Biochemist: A glutamate stands out on this target, a negative charge just past a helical stretch of methionine, alanine, threonine and leucine. The protein is an HTH LuxR-type domain-containing protein from Streptosporangiaceae, and the binder is a nanobody, numbered sequentially along its chain.

Target: MTREDAVLAEPAVLSIPKLTEPAEYKMTPREMAVLTLLDEGLTAYAISRRLGIKEATVIKHKENIYRKLAVHDRVTALRKARHLGLLPPFTHENDAPRGPSTPVG

Starting binder: EVQLVESGGGLVQAGGSLGLSCSASGLTVSDSYNGWYRQAPGKQREFVARIIFEGVTSYADTVKGRFTISRDNAKNTVYLQMNSLKPEDTAVYYCSSYQPGGRDYWGQGTLVTVSS

The predicted pose of the binder on its target:
Amino acid sequence: MTREDAVLAEPAVLSIPKLTEPAEYKMTPREMAVLTLLDEGLTAYAISRRLGIKEATVIKHKENIYRKLAVHDRVTALRKARHLGLLPPFTHENDAPRGPSTPVG
Amino acid sequence: EVQLVESGGGLVQAGGSLGLSCSASGLTVSDSYNGWYRQAPGKQREFVARIIFEGVTSYADTVKGRFTISRDNAKNTVYLQMNSLKPEDTAVYYCSSYQPGGRDYWGQGTLVTVSS
């Protein structure tokens, strides 16, 4: 019964909250779709057209995403989402994957 | 253990069509970002198509209108239908999957050669 106490005594670890705080940022599939389209640079209107829903509904999803991430703007939301691993490490606009560079031929 | 296995590559004449499949095990494609990338000889790997949550799709400008990504959740498989193929589409095609909070996974690649 000392596991959590020992964790609190750990030195400041590089921020890897996606590994130590399970389910704290639980997004719905619709919220994940909206988040991803925000990362692609789409406006709320463009997202509404892409998803076939009302723009007001997209705005509500954005508000829920921001609330769940405890942020107030798009730039901070996307930065935090990527830090948490909710978004891939590269975007559609950066189409050259970084990480593993081992094409097997 | 996660595995992605591509199939469907081959030799095809310009103007022809070819369908690629990416069969996944050890993960659920509907819970992942799924994509196709390609790498031509001497070039960097480039984005081709992605399908994400709620079935939302995105395409590179060079393939829009010719390629279609799709997903069959029951078969846990991602597809890339390639129509109106051009010699510049010649490349090794890789499927990819990224699980939120996890890591990316890649298939072995399948060669597509488009002859004029």
């Amino acid at each position: 019964m000392t596991r959590e106490d020992a964790v609190l005594a750990e030195p400041a670890v590089l921020s890897i909250p996606k590994l130590t705080e399970p389910a704290e940022y639980k997004m719905t599939p619709r919220e994940m779709a909206v988040l991803t389209l925000l990362d692609e640079g789409l406006t709320a209107y463009a997202i509404s057209r892409r998803l076939g829903i009302k723009e007001a509904t997209v705005i509500k999803h954005k508000e829920n995403i921001y609330r769940k991430l405890a942020v107030h703007d798009r730039v901070t939301a996307l930065r935090k989402a990527r830090h948490l691993g909710l978004l891939p490490p590269f975007t559609h606009e950066n189409d050259a994957p970084r990480g593993p560079s081992t094409p097997v031929g | 253990e996660v595995q992605l296995v591509e199939s469907g590559g081959g030799l095809v004449q310009a103007g022809g069509s070819l369908g690629l499949s990416c069969s996944a095990s050890g993960l659920t494609v509907s819970d992942s970002y799924n994509g196709w990338y390609r790498q031509a000889p001497g070039k960097q790997r480039e984005f081709v198509a992605r399908i994400i949550f709620e079935g939302v799709t995105s395409y590179a400008d060079t393939v829009k209108g010719r390629f279609t990504i799709s997903r069959d959740n029951a078969k846990n498989t991602v597809y890339l239908q390639m129509n109106s193929l051009k010699p510049e589409d010649t490349a090794v095609y890789y499927c990819s999957s990224y699980q939120p909070g996890g890591r990316d996974y890649w298939g072995q690649g399948t060669l597509v050669t488009v002859s004029s």

How do they meet?

Structural biologist: The structures and binding effects are all computed estimates, untested by experiment. That glutamate, Glu40, pairs with the binder's Arg50. The binder's Tyr33 bridges the helix and a target loop, hydrogen-bonding to Thr36 and the Leu86 backbone. Its CDR2 lies along the helix, while CDR3 meets the loop around Gly85.

Biochemist: Each round starts from the best design so far and is judged against it. Up, down or flat: predicted binding after Ser58Lys + Asp104Thr?

Structural biologist: Up, so both changes stay. In CDR2, Ser58 hydrogen-bonds to the target's Glu40, whereas the lysine only grazes it in a shifted pose. Position 104, in CDR3, has no lasting contact either way. A more positive binder might suit that glutamate, but the contacts don't explain the gain.

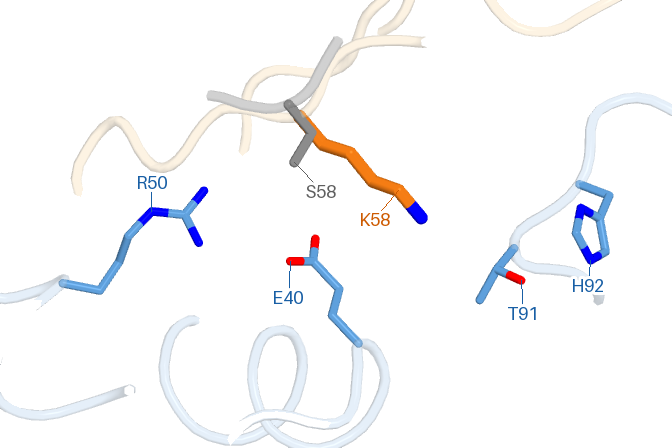
Ser58Lys near the target's Glu40 and Arg50, with the old side chain gray, the new one orange and target residues blue. Here and below, any dashes link polar atoms that lie close in one sampled model; a bond that most other predictions lack is treated as absent in the text.

Biochemist: Tyr33Asp + Ile52Leu + Gly101Ser would impair recognition of the target. True?

Structural biologist: True, severely: no reliable complex is predicted. Besides its hydrogen bonds, CDR1's Tyr33 rests against the target's Met32, Thr36, Leu87 and Pro88. A short, charged aspartate probably suits that mostly nonpolar surface poorly, though the other two changes may contribute.

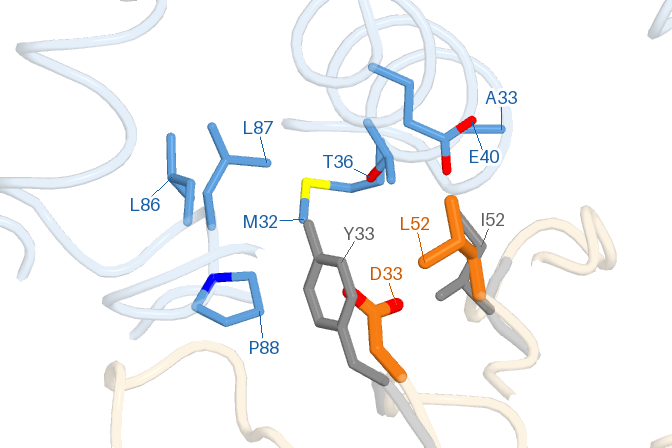
Tyr33Asp + Ile52Leu, overlaid on the earlier pose, near target Met32, Thr36 and Leu87.

Biochemist: In your opinion, does Tyr33Ile + Glu54Tyr + Pro100Asp push the modeled affinity up or down?

Structural biologist: Far down, with no dependable pose. The binder gives up Tyr33's hydroxyl, Glu54's salt bridge to the target's Arg30, and the proline lying against target Met32. Any of these could matter.

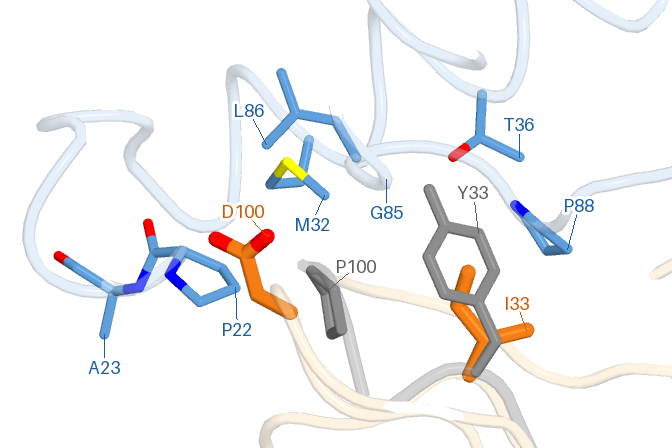
Tyr33Ile + Pro100Asp, overlaid on the earlier pose, near target Met32, Thr36 and Leu86.

Biochemist: Is Ser30Arg + Ile52Ala + Gln99Arg expected to increase affinity?

Structural biologist: Yes, an increase is expected, and all three carry forward. Ile52 presses on the target's Thr36, while alanine hardly reaches it, and neither new arginine holds a contact. The smaller residue may let CDR2 settle differently, since the pose moves, but no change is isolated.

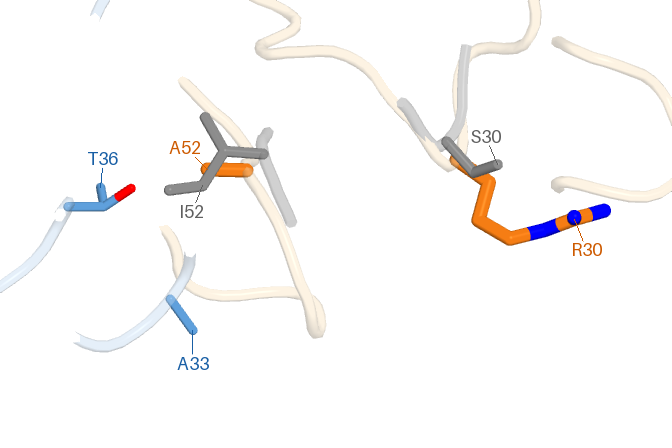
Ile52Ala + Ser30Arg, with target Ala33 and Thr36.

Biochemist: True or false: with Arg50Glu + Phe53Tyr, predicted binding falls short of the best design so far.

Structural biologist: True, by a wide margin, and the placement becomes uncertain. Reversing the binder's charge at 50 would turn the salt bridge with Glu40 into repulsion. The tyrosine also adds a hydroxyl where Phe53 covers the target's nonpolar Met32 and Ala33.

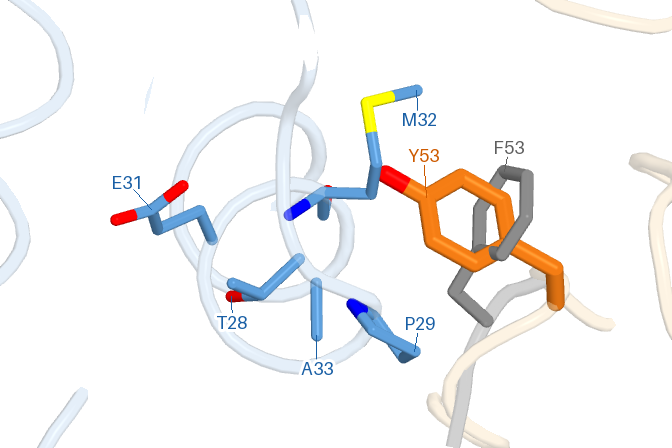
Phe53Tyr, overlaid on the earlier pose, near target Pro29, Met32 and Ala33.

Biochemist: Is the Val56Ala + Thr104Asn variant predicted to bind more tightly or more loosely?

Structural biologist: Much more loosely. Alanine still meets the target's Leu37, asparagine brushes its Pro89 as threonine does, and the binder's Ala52 even gains contact with Thr36 as the pose moves. Valine may cover the leucine better, but the contacts leave so large a drop unexplained.

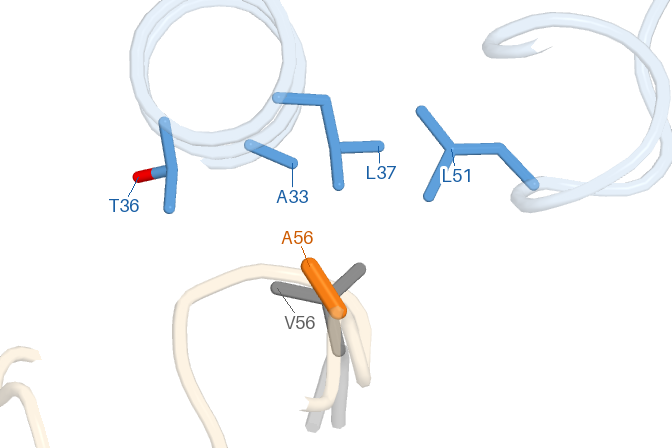
Val56Ala beside target Thr36, Leu37 and Leu51.

Biochemist: Up, down or flat for Tyr98Gln + Gly101Ile?

Structural biologist: Sharply down, in the prediction. Tyr98 lies along the target's Leu87, Pro88 and Pro89 and hydrogen-bonds to the Gly85 backbone; glutamine only skims the prolines. Ile101 keeps its backbone bond to Gly85 and adds packing on target Pro22 and Leu86, but the binder shifts and its Tyr33 leaves Thr36. The new packing apparently cannot compensate.

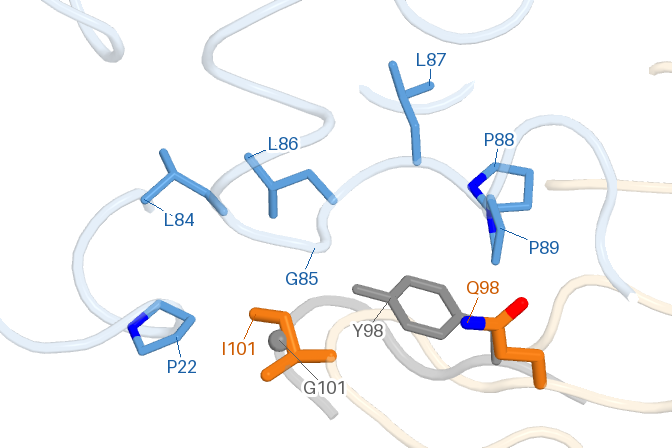
Gly101Ile + Tyr98Gln, with target Pro22 and the loop from Leu84 to Pro89.

Biochemist: Tyr33Phe + Lys58Pro + Pro100Thr would impair recognition. True?

Structural biologist: True, the predicted loss is large. Phenylalanine keeps much of the ring packing but cannot make either hydrogen bond. Pro58 still touches the target's Glu40, and Thr100 trades target Met32 for Leu86. In the altered pose, the binder's Arg50 also loses its salt bridge, so the missing hydroxyl is only one suspect.

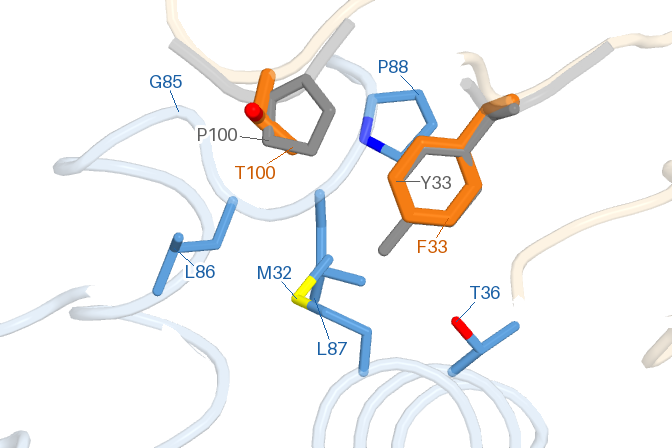
Tyr33Phe + Pro100Thr near target Met32, Thr36 and Leu86.

Biochemist: Which way does Glu54Val + Tyr98Phe + Thr104Ser push the computed affinity?

Structural biologist: Steeply down, with no convincing docking. Valine cannot pair with the target's Arg30, and phenylalanine lacks the hydroxyl for the Gly85 backbone. Losing polar anchors on both helix and loop is a plausible cause.

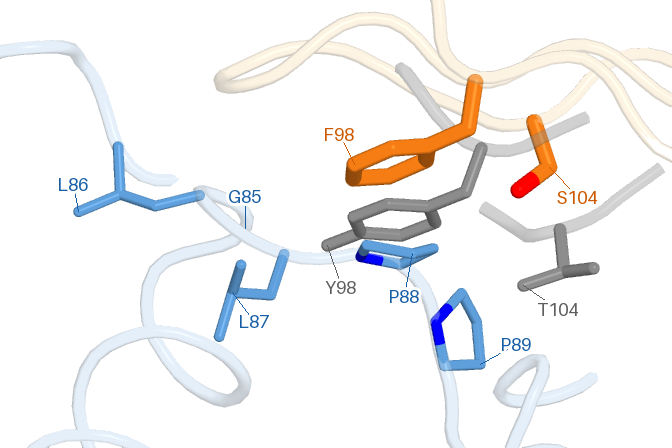
Tyr98Phe + Thr104Ser, overlaid on the earlier pose, beside target Gly85 through Pro89.

Biochemist: Is Tyr33Ile + Lys58Thr expected to increase affinity?

Structural biologist: No, a large decrease is expected, and no trustworthy pose emerges. Lys58 lies against the target's Glu40, but I suspect position 33 more: isoleucine is hydrophobic, yet has neither tyrosine's reach nor its hydroxyl.

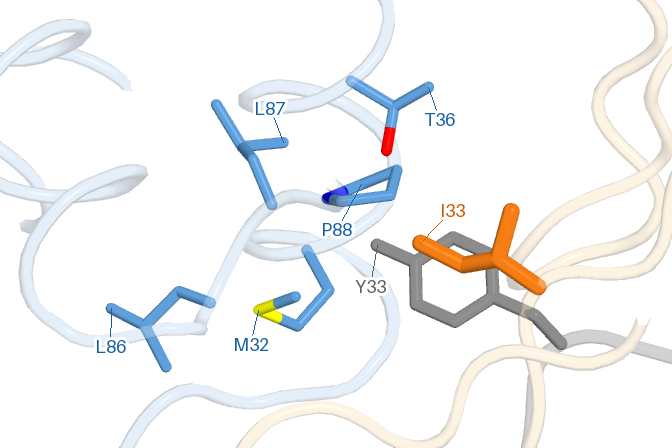
Tyr33Ile amid target Met32, Thr36, Leu87 and Pro88.

Biochemist: True or false: with Arg50Tyr + Tyr98Val, the binder is predicted to bind less well.

Structural biologist: True, far less well. Tyr50 packs against the target's Thr36 and Pro88 and hydrogen-bonds to Glu40, but the charge pairing is gone. Val98 retains only target Pro89, and the binder's Tyr33 stops packing on Thr36. The added ring seems not to repay those losses.

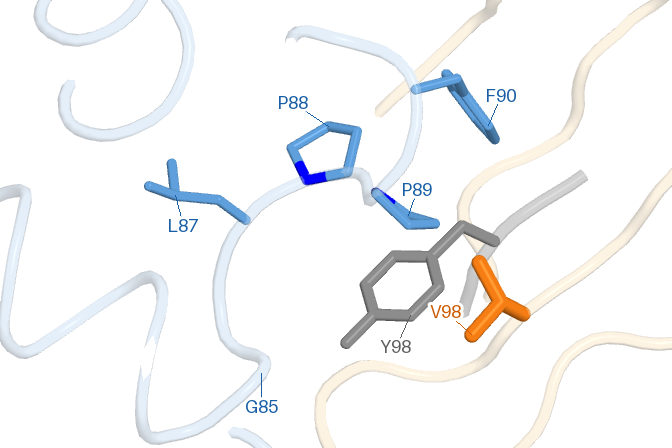
Tyr98Val beside target Gly85, Pro88 and Pro89.

Biochemist: Would Phe53Arg + Gly101Val bind more tightly or more loosely?

Structural biologist: Far more loosely, by prediction, without a settled pose. Arginine brings charge to the target's nonpolar Met32 and Ala33, and branched valine may crowd the close backbone approach to its Gly85.

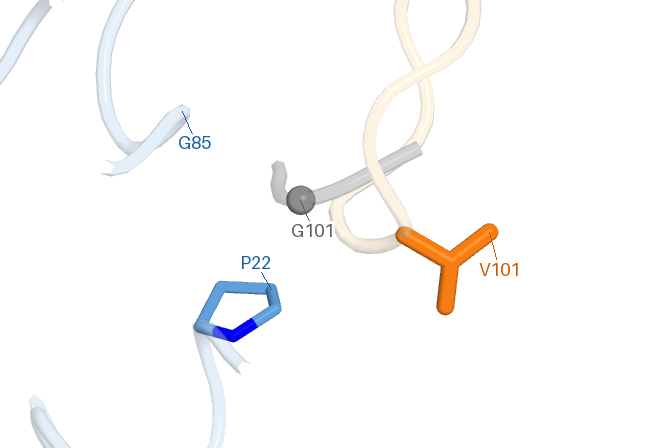
Gly101Val, overlaid on the earlier pose, near target Pro22 and Gly85.

Biochemist: Up, down or flat: modeled binding after Arg50Ser + Thr57Ala + Gly101Arg?

Structural biologist: Down. Ser50 loses contact with the target's Glu40, the likeliest cost. Ala57 preserves a backbone hydrogen bond to the target's own Arg50, while Arg101 keeps the bond to Gly85 and adds packing on Leu86. The framework's Trp106 also slips off target Pro97.

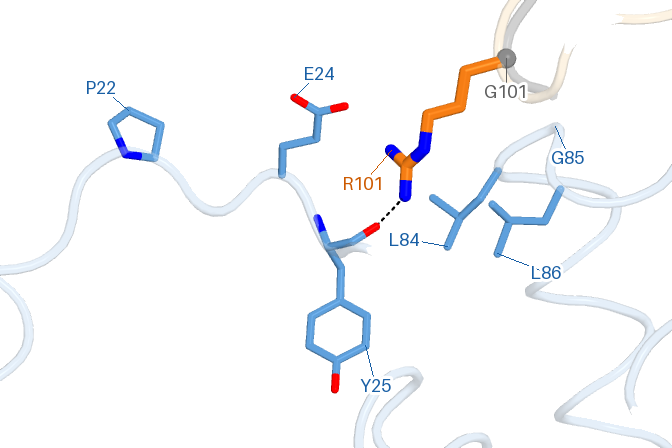
Gly101Arg near target Pro22, Gly85 and Leu86.

Biochemist: Val29Phe + Gly55Asp would impair recognition. True?

Structural biologist: Not true; recognition is predicted to improve, and both are kept. Neither position holds a target contact before or after. The pose adjusts, with the binder's Tyr33 and Pro100 leaving target Met32. The changes may reshape CDR1 and CDR2, but the contacts offer no direct explanation.

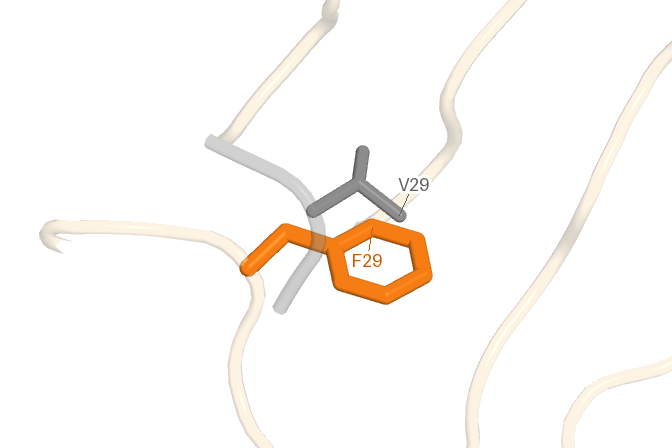
Val29Phe, with no target residue close enough to be drawn.

Biochemist: What's your view of Arg50Gly + Ala52Arg + Tyr98Gly, up or down?

Structural biologist: Far down, and no credible complex is predicted. The glycines remove the salt bridge to the target's Glu40 and the ring along its loop. Arginine meanwhile adds bulk beside Thr36, where room may be limited.

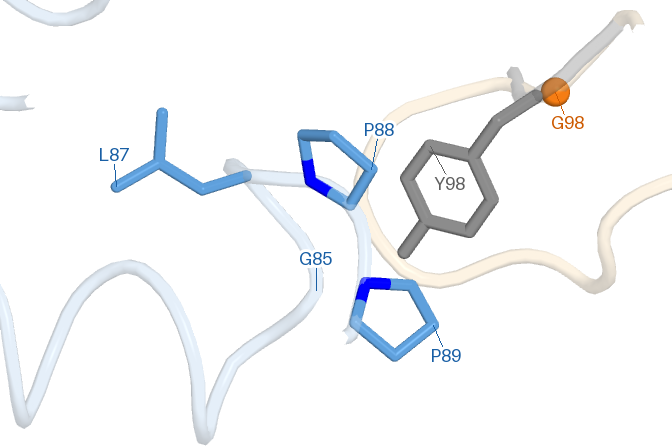
Tyr98Gly, overlaid on the earlier pose, beside target Gly85, Leu87, Pro88 and Pro89.

Biochemist: Is Ala52His + Phe53Glu + Gly101Pro expected to raise affinity?

Structural biologist: No, a steep fall is expected, with the pose unresolved. Phe53 now covers the target's Pro22, Met32 and Ala33, unpromising company for glutamate. Gly101 makes backbone bonds to target Thr20 and Gly85, and proline has no amide hydrogen to donate. Histidine could also crowd Thr36.

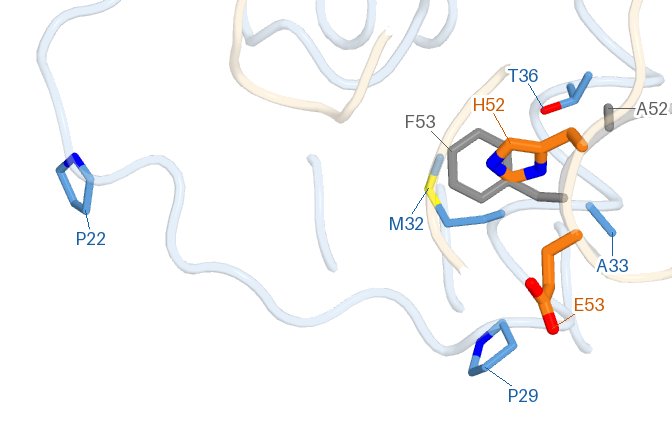
Phe53Glu + Ala52His near target Pro22, Met32, Ala33 and Thr36.

Biochemist: True or false: Tyr33Ile + Gly101Leu weakens predicted binding.

Structural biologist: True, greatly. Ile33 makes only glancing contact with the target's Thr36 and Pro88, and both hydrogen bonds vanish. Leu101 keeps the bond to Gly85 and packs on Leu86, but loses the bond to Thr20. Added hydrophobic contact again seems a poor substitute.

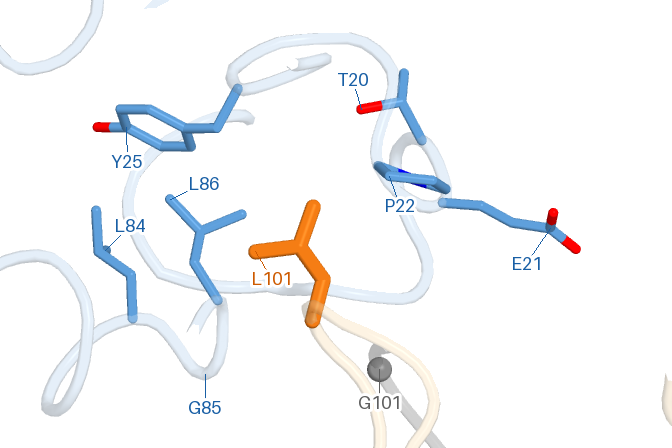
Gly101Leu near target Thr20, Gly85 and Leu86.

Biochemist: More tightly or more loosely with Lys58Thr + Pro100Ala?

Structural biologist: More loosely, the prediction says. Threonine gains a hydrogen bond to the target's Glu40, and alanine keeps proline's contacts with Pro22 and Leu86, so the contacts don't account for it. Losing positive charge near the glutamate might.

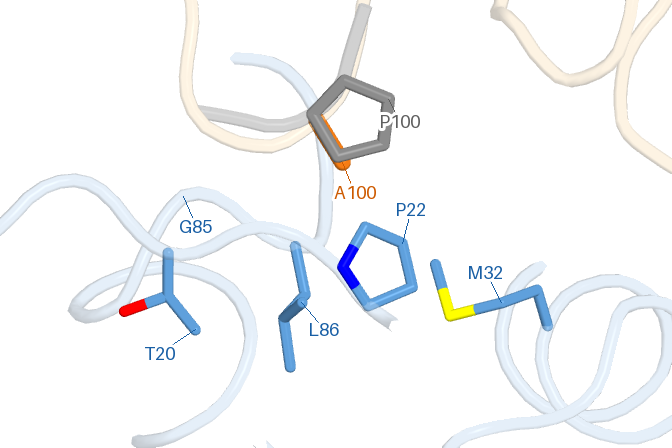
Pro100Ala beside target Pro22 and Leu86.

Biochemist: Up, down or flat after Thr57Ser + Pro100Gly?

Structural biologist: About flat in the prediction, so neither is adopted. Serine keeps the backbone bond to the target's Arg50. Glycine gives up target Pro22 and Leu86, and as the binder shifts, its Tyr33 loses the Leu86 bond and Leu87 packing, and its Gly101 the Thr20 bond. Those contacts appear dispensable here.

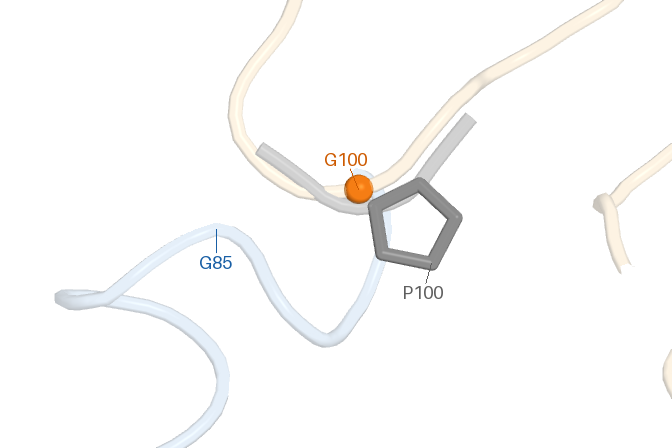
Pro100Gly near target Gly85, with the old binder overlaid on the new pose.

Biochemist: Which design comes out best overall?

Structural biologist: The one carrying Val29Phe + Ser30Arg + Ile52Ala + Gly55Asp + Ser58Lys + Gln99Arg + Asp104Thr. It is predicted to bind far better than the start, with a confidently modeled interface.

Its sequence: EVQLVESGGGLVQAGGSLGLSCSASGLTFRDSYNGWYRQAPGKQREFVARIAFEDVTKYADTVKGRFTISRDNAKNTVYLQMNSLKPEDTAVYYCSSYRPGGRTYWGQGTLVTVSS

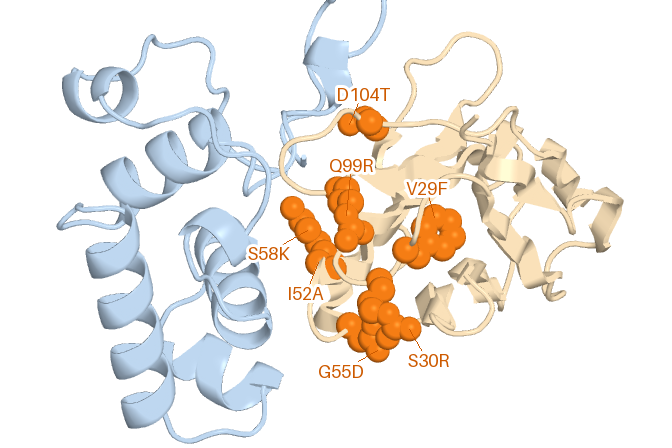
The final complex, with the target pale blue, the binder pale orange and side chains differing from the start as orange spheres.

Biochemist: So what does this target want from a binder?

Structural biologist: Changes always come in groups here, so single positions are inferences. The predictions favor tyrosines at binder positions 33 and 98, with rings against the target's Leu87 and Pro88 and hydroxyls available for Thr36 and the Gly85 backbone. They favor complementary charges, binder Arg50 for target Glu40 and binder Glu54 for target Arg30. Between these, the binder's Phe53 and Val56 give nonpolar cover to Met32, Ala33 and Leu37, and its Gly101 meets the target backbone to backbone.

The predicted gains come around that core, in designs with a small residue at 52, lysine at 58 and changes outside direct contact, while position 100 can tolerate glycine. The predictions argue against removing either tyrosine's ring or hydroxyl, breaking the salt bridges, putting charge at 53, or enlarging 101 for extra packing.